Student: The target is the RNase H type-1 domain of the Gag-Pol polyprotein from Xenotropic MuLV-related virus.

Target sequence: PDADYTWYTDGSSFLQEGQRRAGAAVTTETEVIWARALPAGTSAQRAELIALTQALKMAEGKKLNVYTDSRYAFATAHVHGEIYRRRGLLTSEGREIKNKNEILALLKALFLPKRLSIIHCPGHQKGNSAEARGNRMADQAAREAAM

Starting minibinder: EKWRATYDPEKAKWTLERDGEEVSDRERLEFAYRAIEGIIEELEEYGDEEARELIRMYRRFLRVVERMMRRLQ

Predicted complex (target, then binder):
């Protein structure tokens, strides 16, 4: 609704010639805002968190609507927001949780936009809605960045 | 089906909408519970130590969510 940016995120991780390639992207419906290859071996779930986090960082001080087709990324942001705000950060009691850097980066980034809505829609939908076009744009950019 | 989570940093609170309608506090917590269950199921398919560490973390979160839901009664 009332937003400075409406962006679409996607993370991609796939096998190519026996090697796991990964990429992440942030786009509008028509333009790539940011896209990068991620380290070999990066999982799809990490790639999705990285894409979402990058969008939040780039929208510092702005009102952002950001789309993801990843239930993992959506749930991670929502669940951790509920739990971390009520209990503070779970640093010393949560012994050496792997992926904690990406999760913590996401949680810190949630405070950067002035206003934030995260929207989950199923990915790879056909049709010409803004959500479908944006998801296809982000998916293509992430896959291309990973090659 | 379209889900929207809006975070208001001044109120330190998420709101959750399904297809444009705000859900109740109970529904919001039930959504979190089911989402955590789905994350755990996906992680169990990997079978490595990183996945097991995350599963333990998310199981603790499930217990927190369950307690929050009981307090709504």

Tutor: Every structure and outcome here is computed, and none is measured.

Student: Does the binder edit R67D give the target a stronger partner?

Tutor: No, it gives a roughly equivalent one in the prediction, so the starting design remains our reference, the best so far. Binder R67 sits on the second helix near the like-charged target R87. Aspartate removes that pairing but finds no lasting contact of its own.

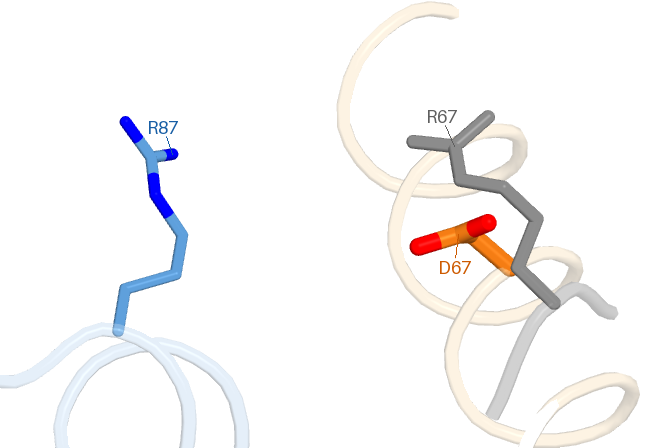
R67D is shown beside target R87, with the old side chain gray, the new one orange and the target blue. Dashes in these pictures mark polar contacts in a single prediction; the description keeps to bonds found in a majority of the models.

Student: Does A5L reduce binding?

Tutor: No, predicted binding increases, and this becomes the reference. On the binder's first strand, alanine touches target F74 and shares a backbone hydrogen bond with I118. Leucine keeps both and also nestles against target A77, H78 and I118, probably filling space that a methyl group leaves empty.

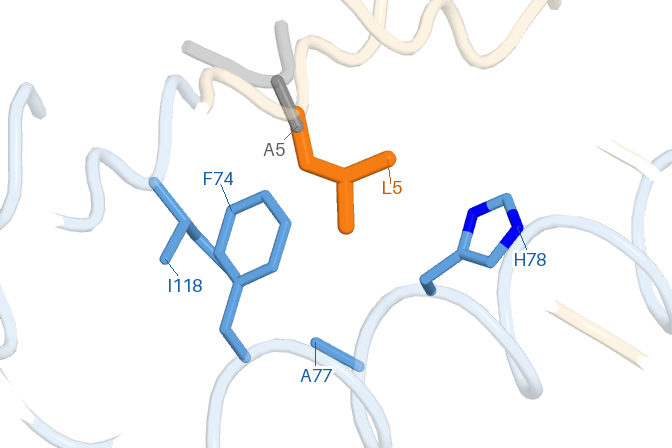
A5L is shown with target F74, A77, H78 and I118.

Student: Say what F31V+A35E+F61Y does to the interaction.

Tutor: It tightens the modelled interaction, and all three edits carry forward. On the binder's first helix, V31 gives up target F74 and A75 but keeps H78, while E35 retains target A75 and adds a hydrogen bond to H78. On the second helix, Y61 keeps target I83 and trades E82 and R86 for H80 and E93. This step cannot separate their contributions.

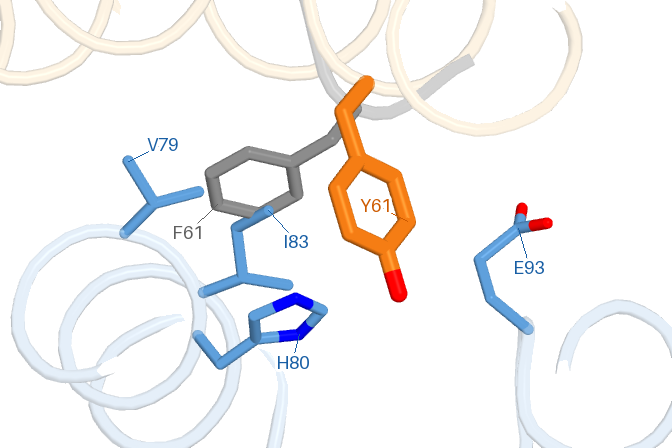
F61Y is shown with target V79, H80, I83 and E93, the old binder overlaid on the new pose.

Student: Does E35G+E42D weaken the interaction?

Tutor: Yes, it is predicted to, so the reference stays. Glycine loses the hydrogen bond to target H78 and only grazes A75 and V79; it may also destabilize the helix. Binder D42 rests against target Y72, which glutamate only brushed. I suspect the glycine, though neither edit is isolated.

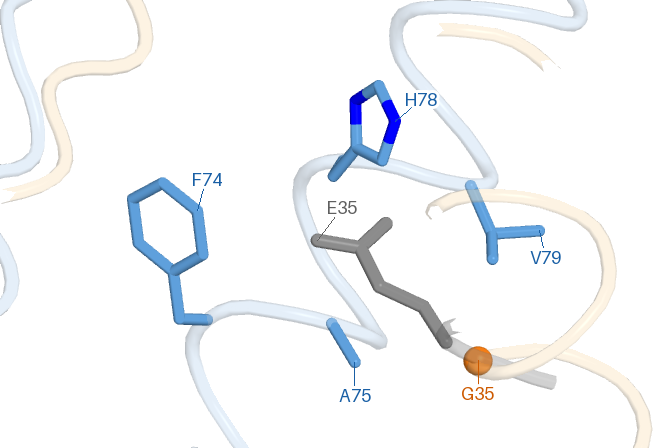
E35G is shown with target F74, A75, H78 and V79.

Student: Is M68D bad news for binding?

Tutor: It is neither good nor bad in the prediction, and the reference stands. Methionine on the second helix lies against target R86 and R87, and aspartate forms salt bridges with both. The cost of stripping water from those charges may offset their attraction.

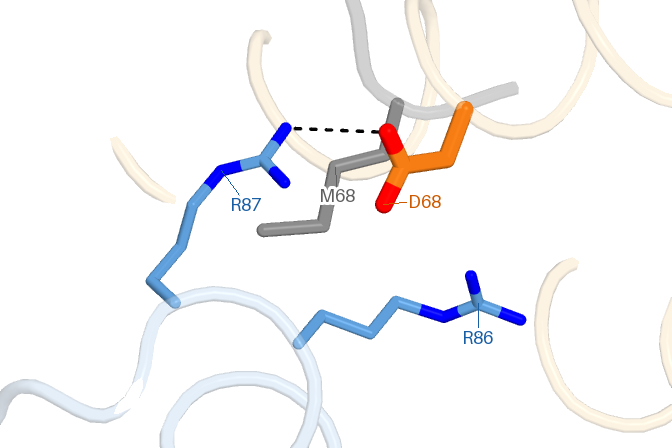
M68D is shown with target R86 and R87.

Student: Does Y58N+R60Y make a stronger partner?

Tutor: No, the predicted partner is weaker, and both edits are dropped. Asparagine loses the hydrogen bond from binder Y58 to target H80. Nearby on the second helix, Y60 replaces salt bridges to target E93 and E96 with packing and hydrogen bonds to the backbone of E96 and I97. Either loss could matter.

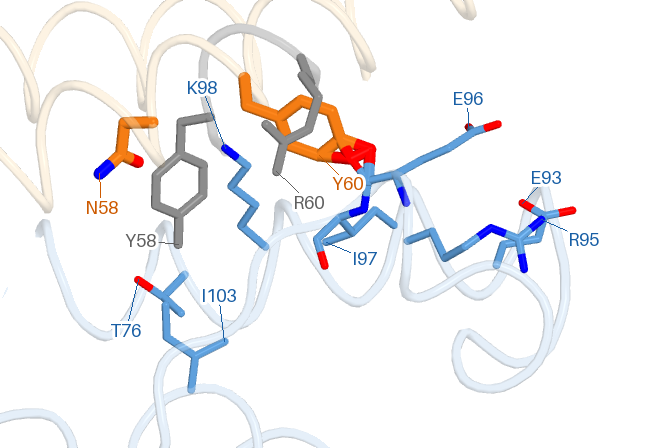
Y58N+R60Y is shown with target residues including E93, E96 and I97.

Student: Does W3L+Y58I reduce binding?

Tutor: Yes, predicted binding falls sharply, so neither stays. Binder L3 preserves tryptophan's contact with target F74 and its backbone bond to H120. Binder I58 loses the hydrogen bond to target H80 and touches Y72 instead. The whole binder also shifts, suggesting that one or both aromatics help seat it.

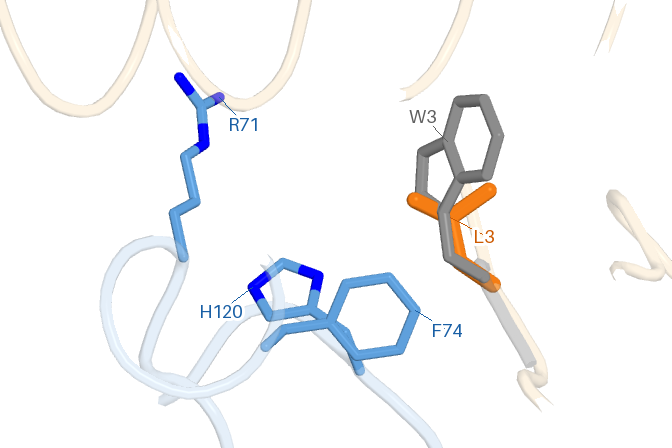
W3L is shown with target R71, F74 and H120.

Student: Say what L43Y+M68D does to the interaction.

Tutor: It greatly tightens the computed interaction, giving a new reference. Leucine on the first helix has no stable partner, whereas tyrosine reaches target Q45, Y72 and K98 and hydrogen-bonds to N99. Binder D68 now hydrogen-bonds to target Y84, replacing methionine's contacts with R86 and R87. Since M68D alone changes little, tyrosine's broad ring and polar tip probably drive the gain, though the edits may cooperate.

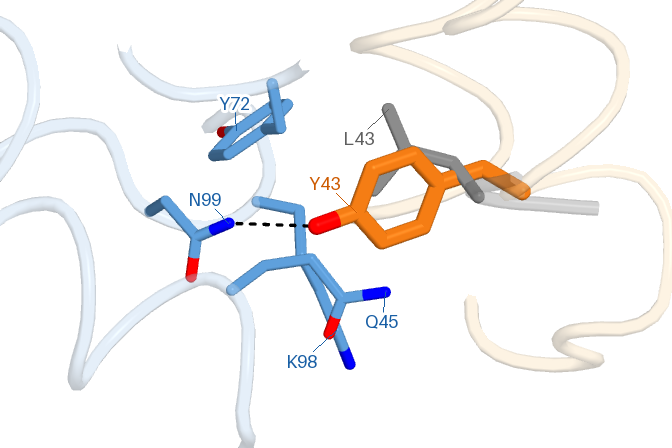
L43Y is shown with target Q45, Y72, K98 and N99.

Student: Does L5Y weaken the interaction?

Tutor: Yes, the modelled interaction weakens, so leucine stays. Tyrosine adds hydrogen bonds to target H78 and E82 but loses A77, and binder W14 loses contacts with target G81, E82 and L110. The larger ring may crowd its neighbor.

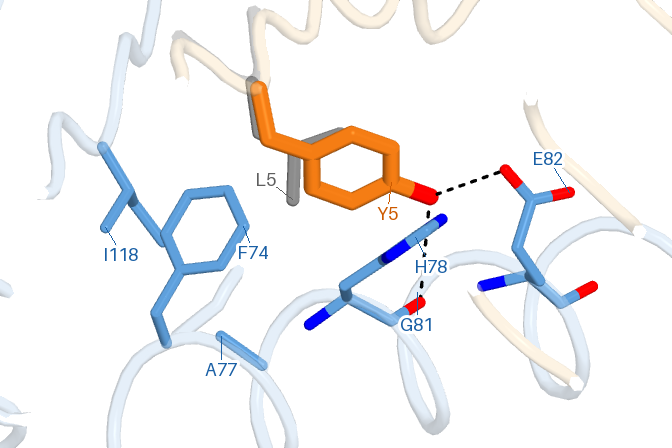
L5Y is shown with target F74, A77, H78, G81, E82 and I118.

Student: Is E50D bad news for binding?

Tutor: Yes, very bad news in the prediction, and glutamate stays. Early in the second helix, binder E50 lies along target E96 and K98, sharing a backbone hydrogen bond with K98. Aspartate exchanges all that for a salt bridge to target R95. The charge is unchanged, so length seems to matter.

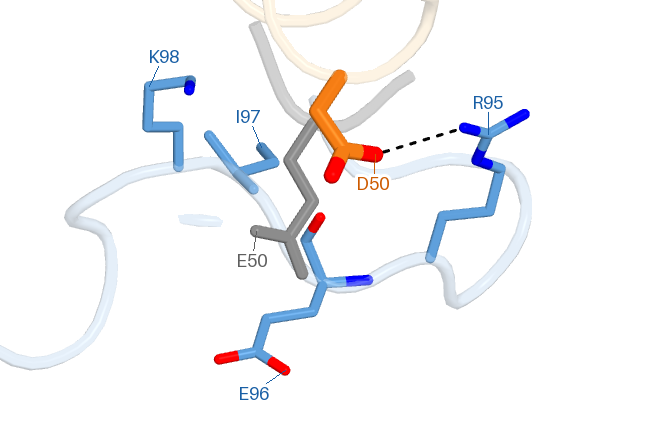
E50D is shown with target R95, E96, I97 and K98.

Student: Does Y7V+W14N+Y61F make a stronger partner?

Tutor: No, a far weaker one is predicted, and the reference holds. Binder V7 keeps its backbone bond to target L116 but loses F111. On the second strand, N14 touches only target R85, where tryptophan covers G81, E82, L110 and F111. Binder F61, lacking the hydroxyl, loses hydrogen bonds to target H80 and the G88 backbone. Any of these could contribute.

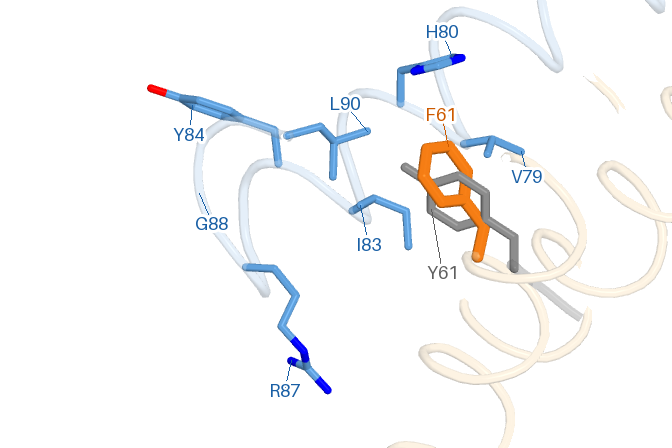
Y61F is shown with target residues including H80, Y84, G88 and L90.

Student: Does Y7I+D25E reduce binding?

Tutor: No, predicted binding holds, and the reference is unchanged. Isoleucine preserves both the contact with target F111 and the backbone bond to L116, suggesting that a ring is optional here. Binder E25, on the first helix, gains a salt bridge to target R86, with no net benefit from the pair.

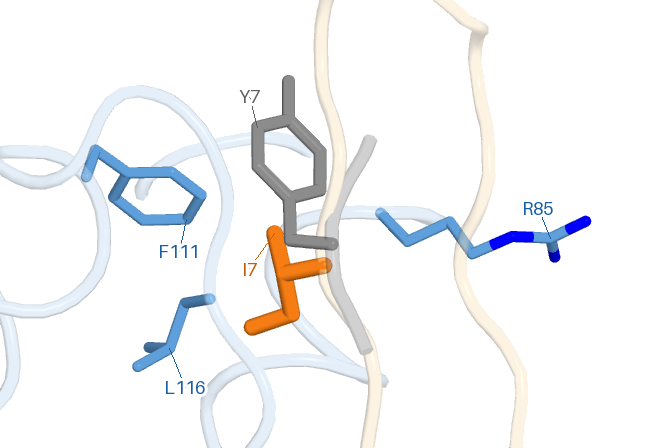
Y7I is shown with target R85, F111 and L116.

Student: Say what W14R does to the interaction.

Tutor: It loosens the modelled interaction, so tryptophan stays. Arginine forms a salt bridge with target E82, but loses L110 and F111 and approaches the positive R85. The new charge pair apparently cannot make up for lost hydrophobic contact and possible repulsion.

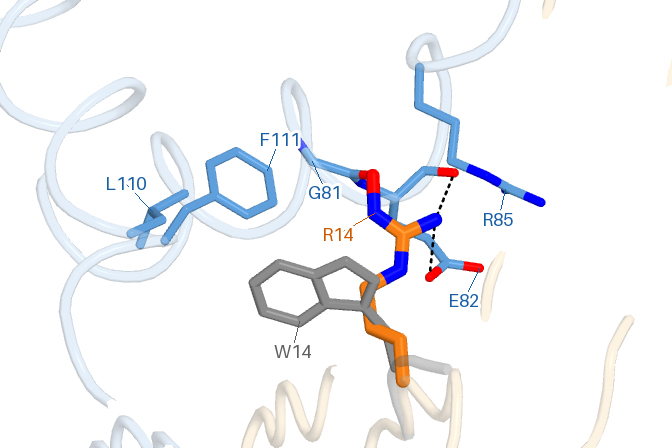
W14R is shown with target G81, E82, R85, L110 and F111.

Student: Does L5A+E35A+Y43L weaken the interaction?

Tutor: Yes, severely in the prediction, so these reversions are dropped. Binder A5 loses target A77, H78 and E82, and binder A35 loses the bond to target H78. Binder L43 touches target I103 in place of tyrosine's partners, and the binder shifts position. This fits the earlier gains without ranking them.

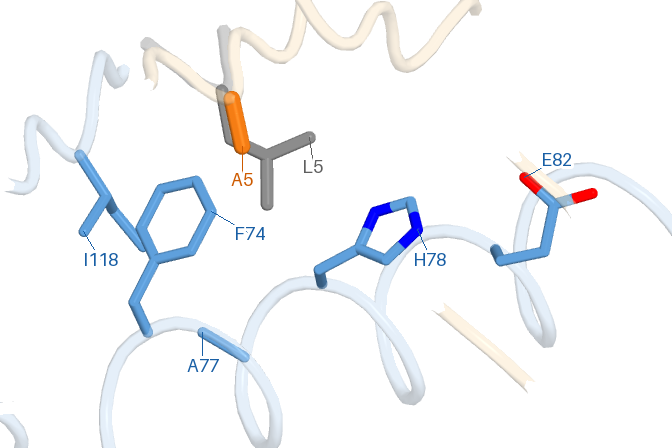
L5A is shown with target F74, A77, H78, E82 and I118.

Student: Is R4W bad news for binding?

Tutor: It is predicted to be neither good nor bad, so arginine stays. Both side chains extend from the first strand over target S117 and I119. Tryptophan also reaches target P1 and N65, but that extra contact brings no evident advantage.

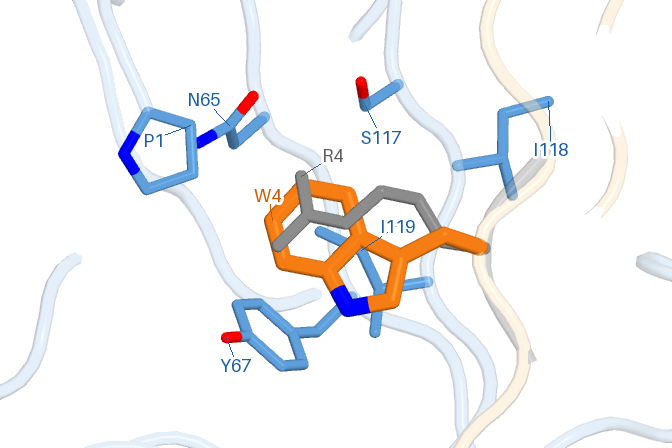
R4W is shown with target residues including P1, N65, S117 and I119.

Student: Does Y61M make a stronger partner?

Tutor: No, the computed partner is weaker, and tyrosine stays. Binder Y61 fits among target V79, H80, Y84 and L90, hydrogen-bonding to H80 and the G88 backbone. Methionine touches target H80, I83 and I97 and makes neither bond, so the ring, the hydroxyl or both probably matter.

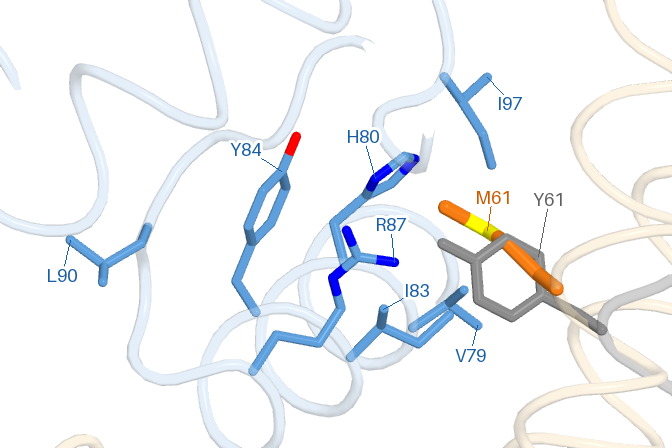
Y61M is shown with target residues including H80, I83, Y84, L90 and I97.

Student: Does P9W+E42T reduce binding?

Tutor: Yes, predicted binding drops, and neither edit is kept. In the binder's loop, tryptophan retains target K114 and adds hydrogen bonds to the backbone of F111, P113 and K114. Binder T42 still touches target Q45 but loses the hydrogen bond to it. That loss, or losing proline's rigidity, may outweigh the additions.

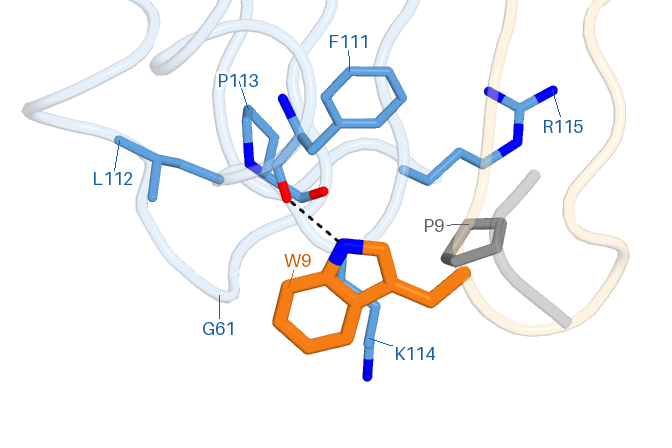
P9W is shown with target residues including F111, P113 and K114.

Student: Which design is best overall?

Tutor: The one carrying A5L+F31V+A35E+L43Y+F61Y+M68D, which is predicted to bind far better than the start.

Its sequence: EKWRLTYDPEKAKWTLERDGEEVSDRERLEVAYREIEGIIEEYEEYGDEEARELIRMYRRYLRVVERDMRRLQ

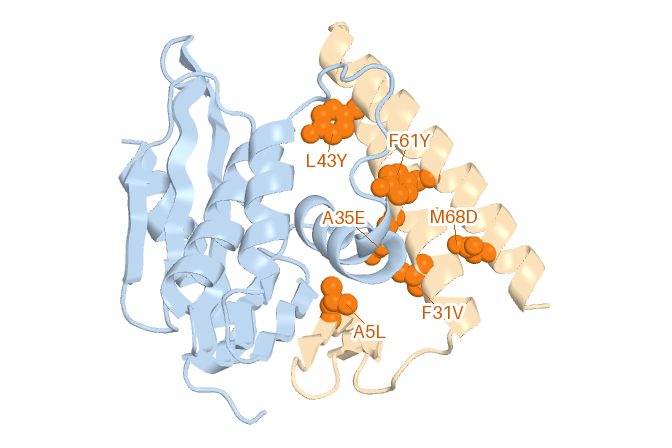
The final complex shows the target in pale blue and the binder in pale orange, with changed side chains as orange spheres.

Student: What does this target want from a binder?

Tutor: The predictions favor a first strand paired with the backbone of target L116, I118 and H120. Beside it, they favor a medium hydrophobic side chain, leucine, at binder position 5 against target F74, A77 and H78, and tryptophan at binder position 14 over target L110 and F111.

On the binder's helices, they favor tyrosine at 43 reaching target Y72, K98 and N99, tyrosine at 61 bonding to target H80 and G88, and glutamate's length at 50 beside target K98. Binder W3, E35 and Y58 also look worth keeping, though, as with Y43, the evidence comes from combined edits.

Binder positions 4, 67 and 68 tolerate the replacements tried, and added salt bridges alone do not promise better predicted binding. The predictions argue against alanine or tyrosine at 5, arginine at 14, aspartate at 50 and methionine at 61.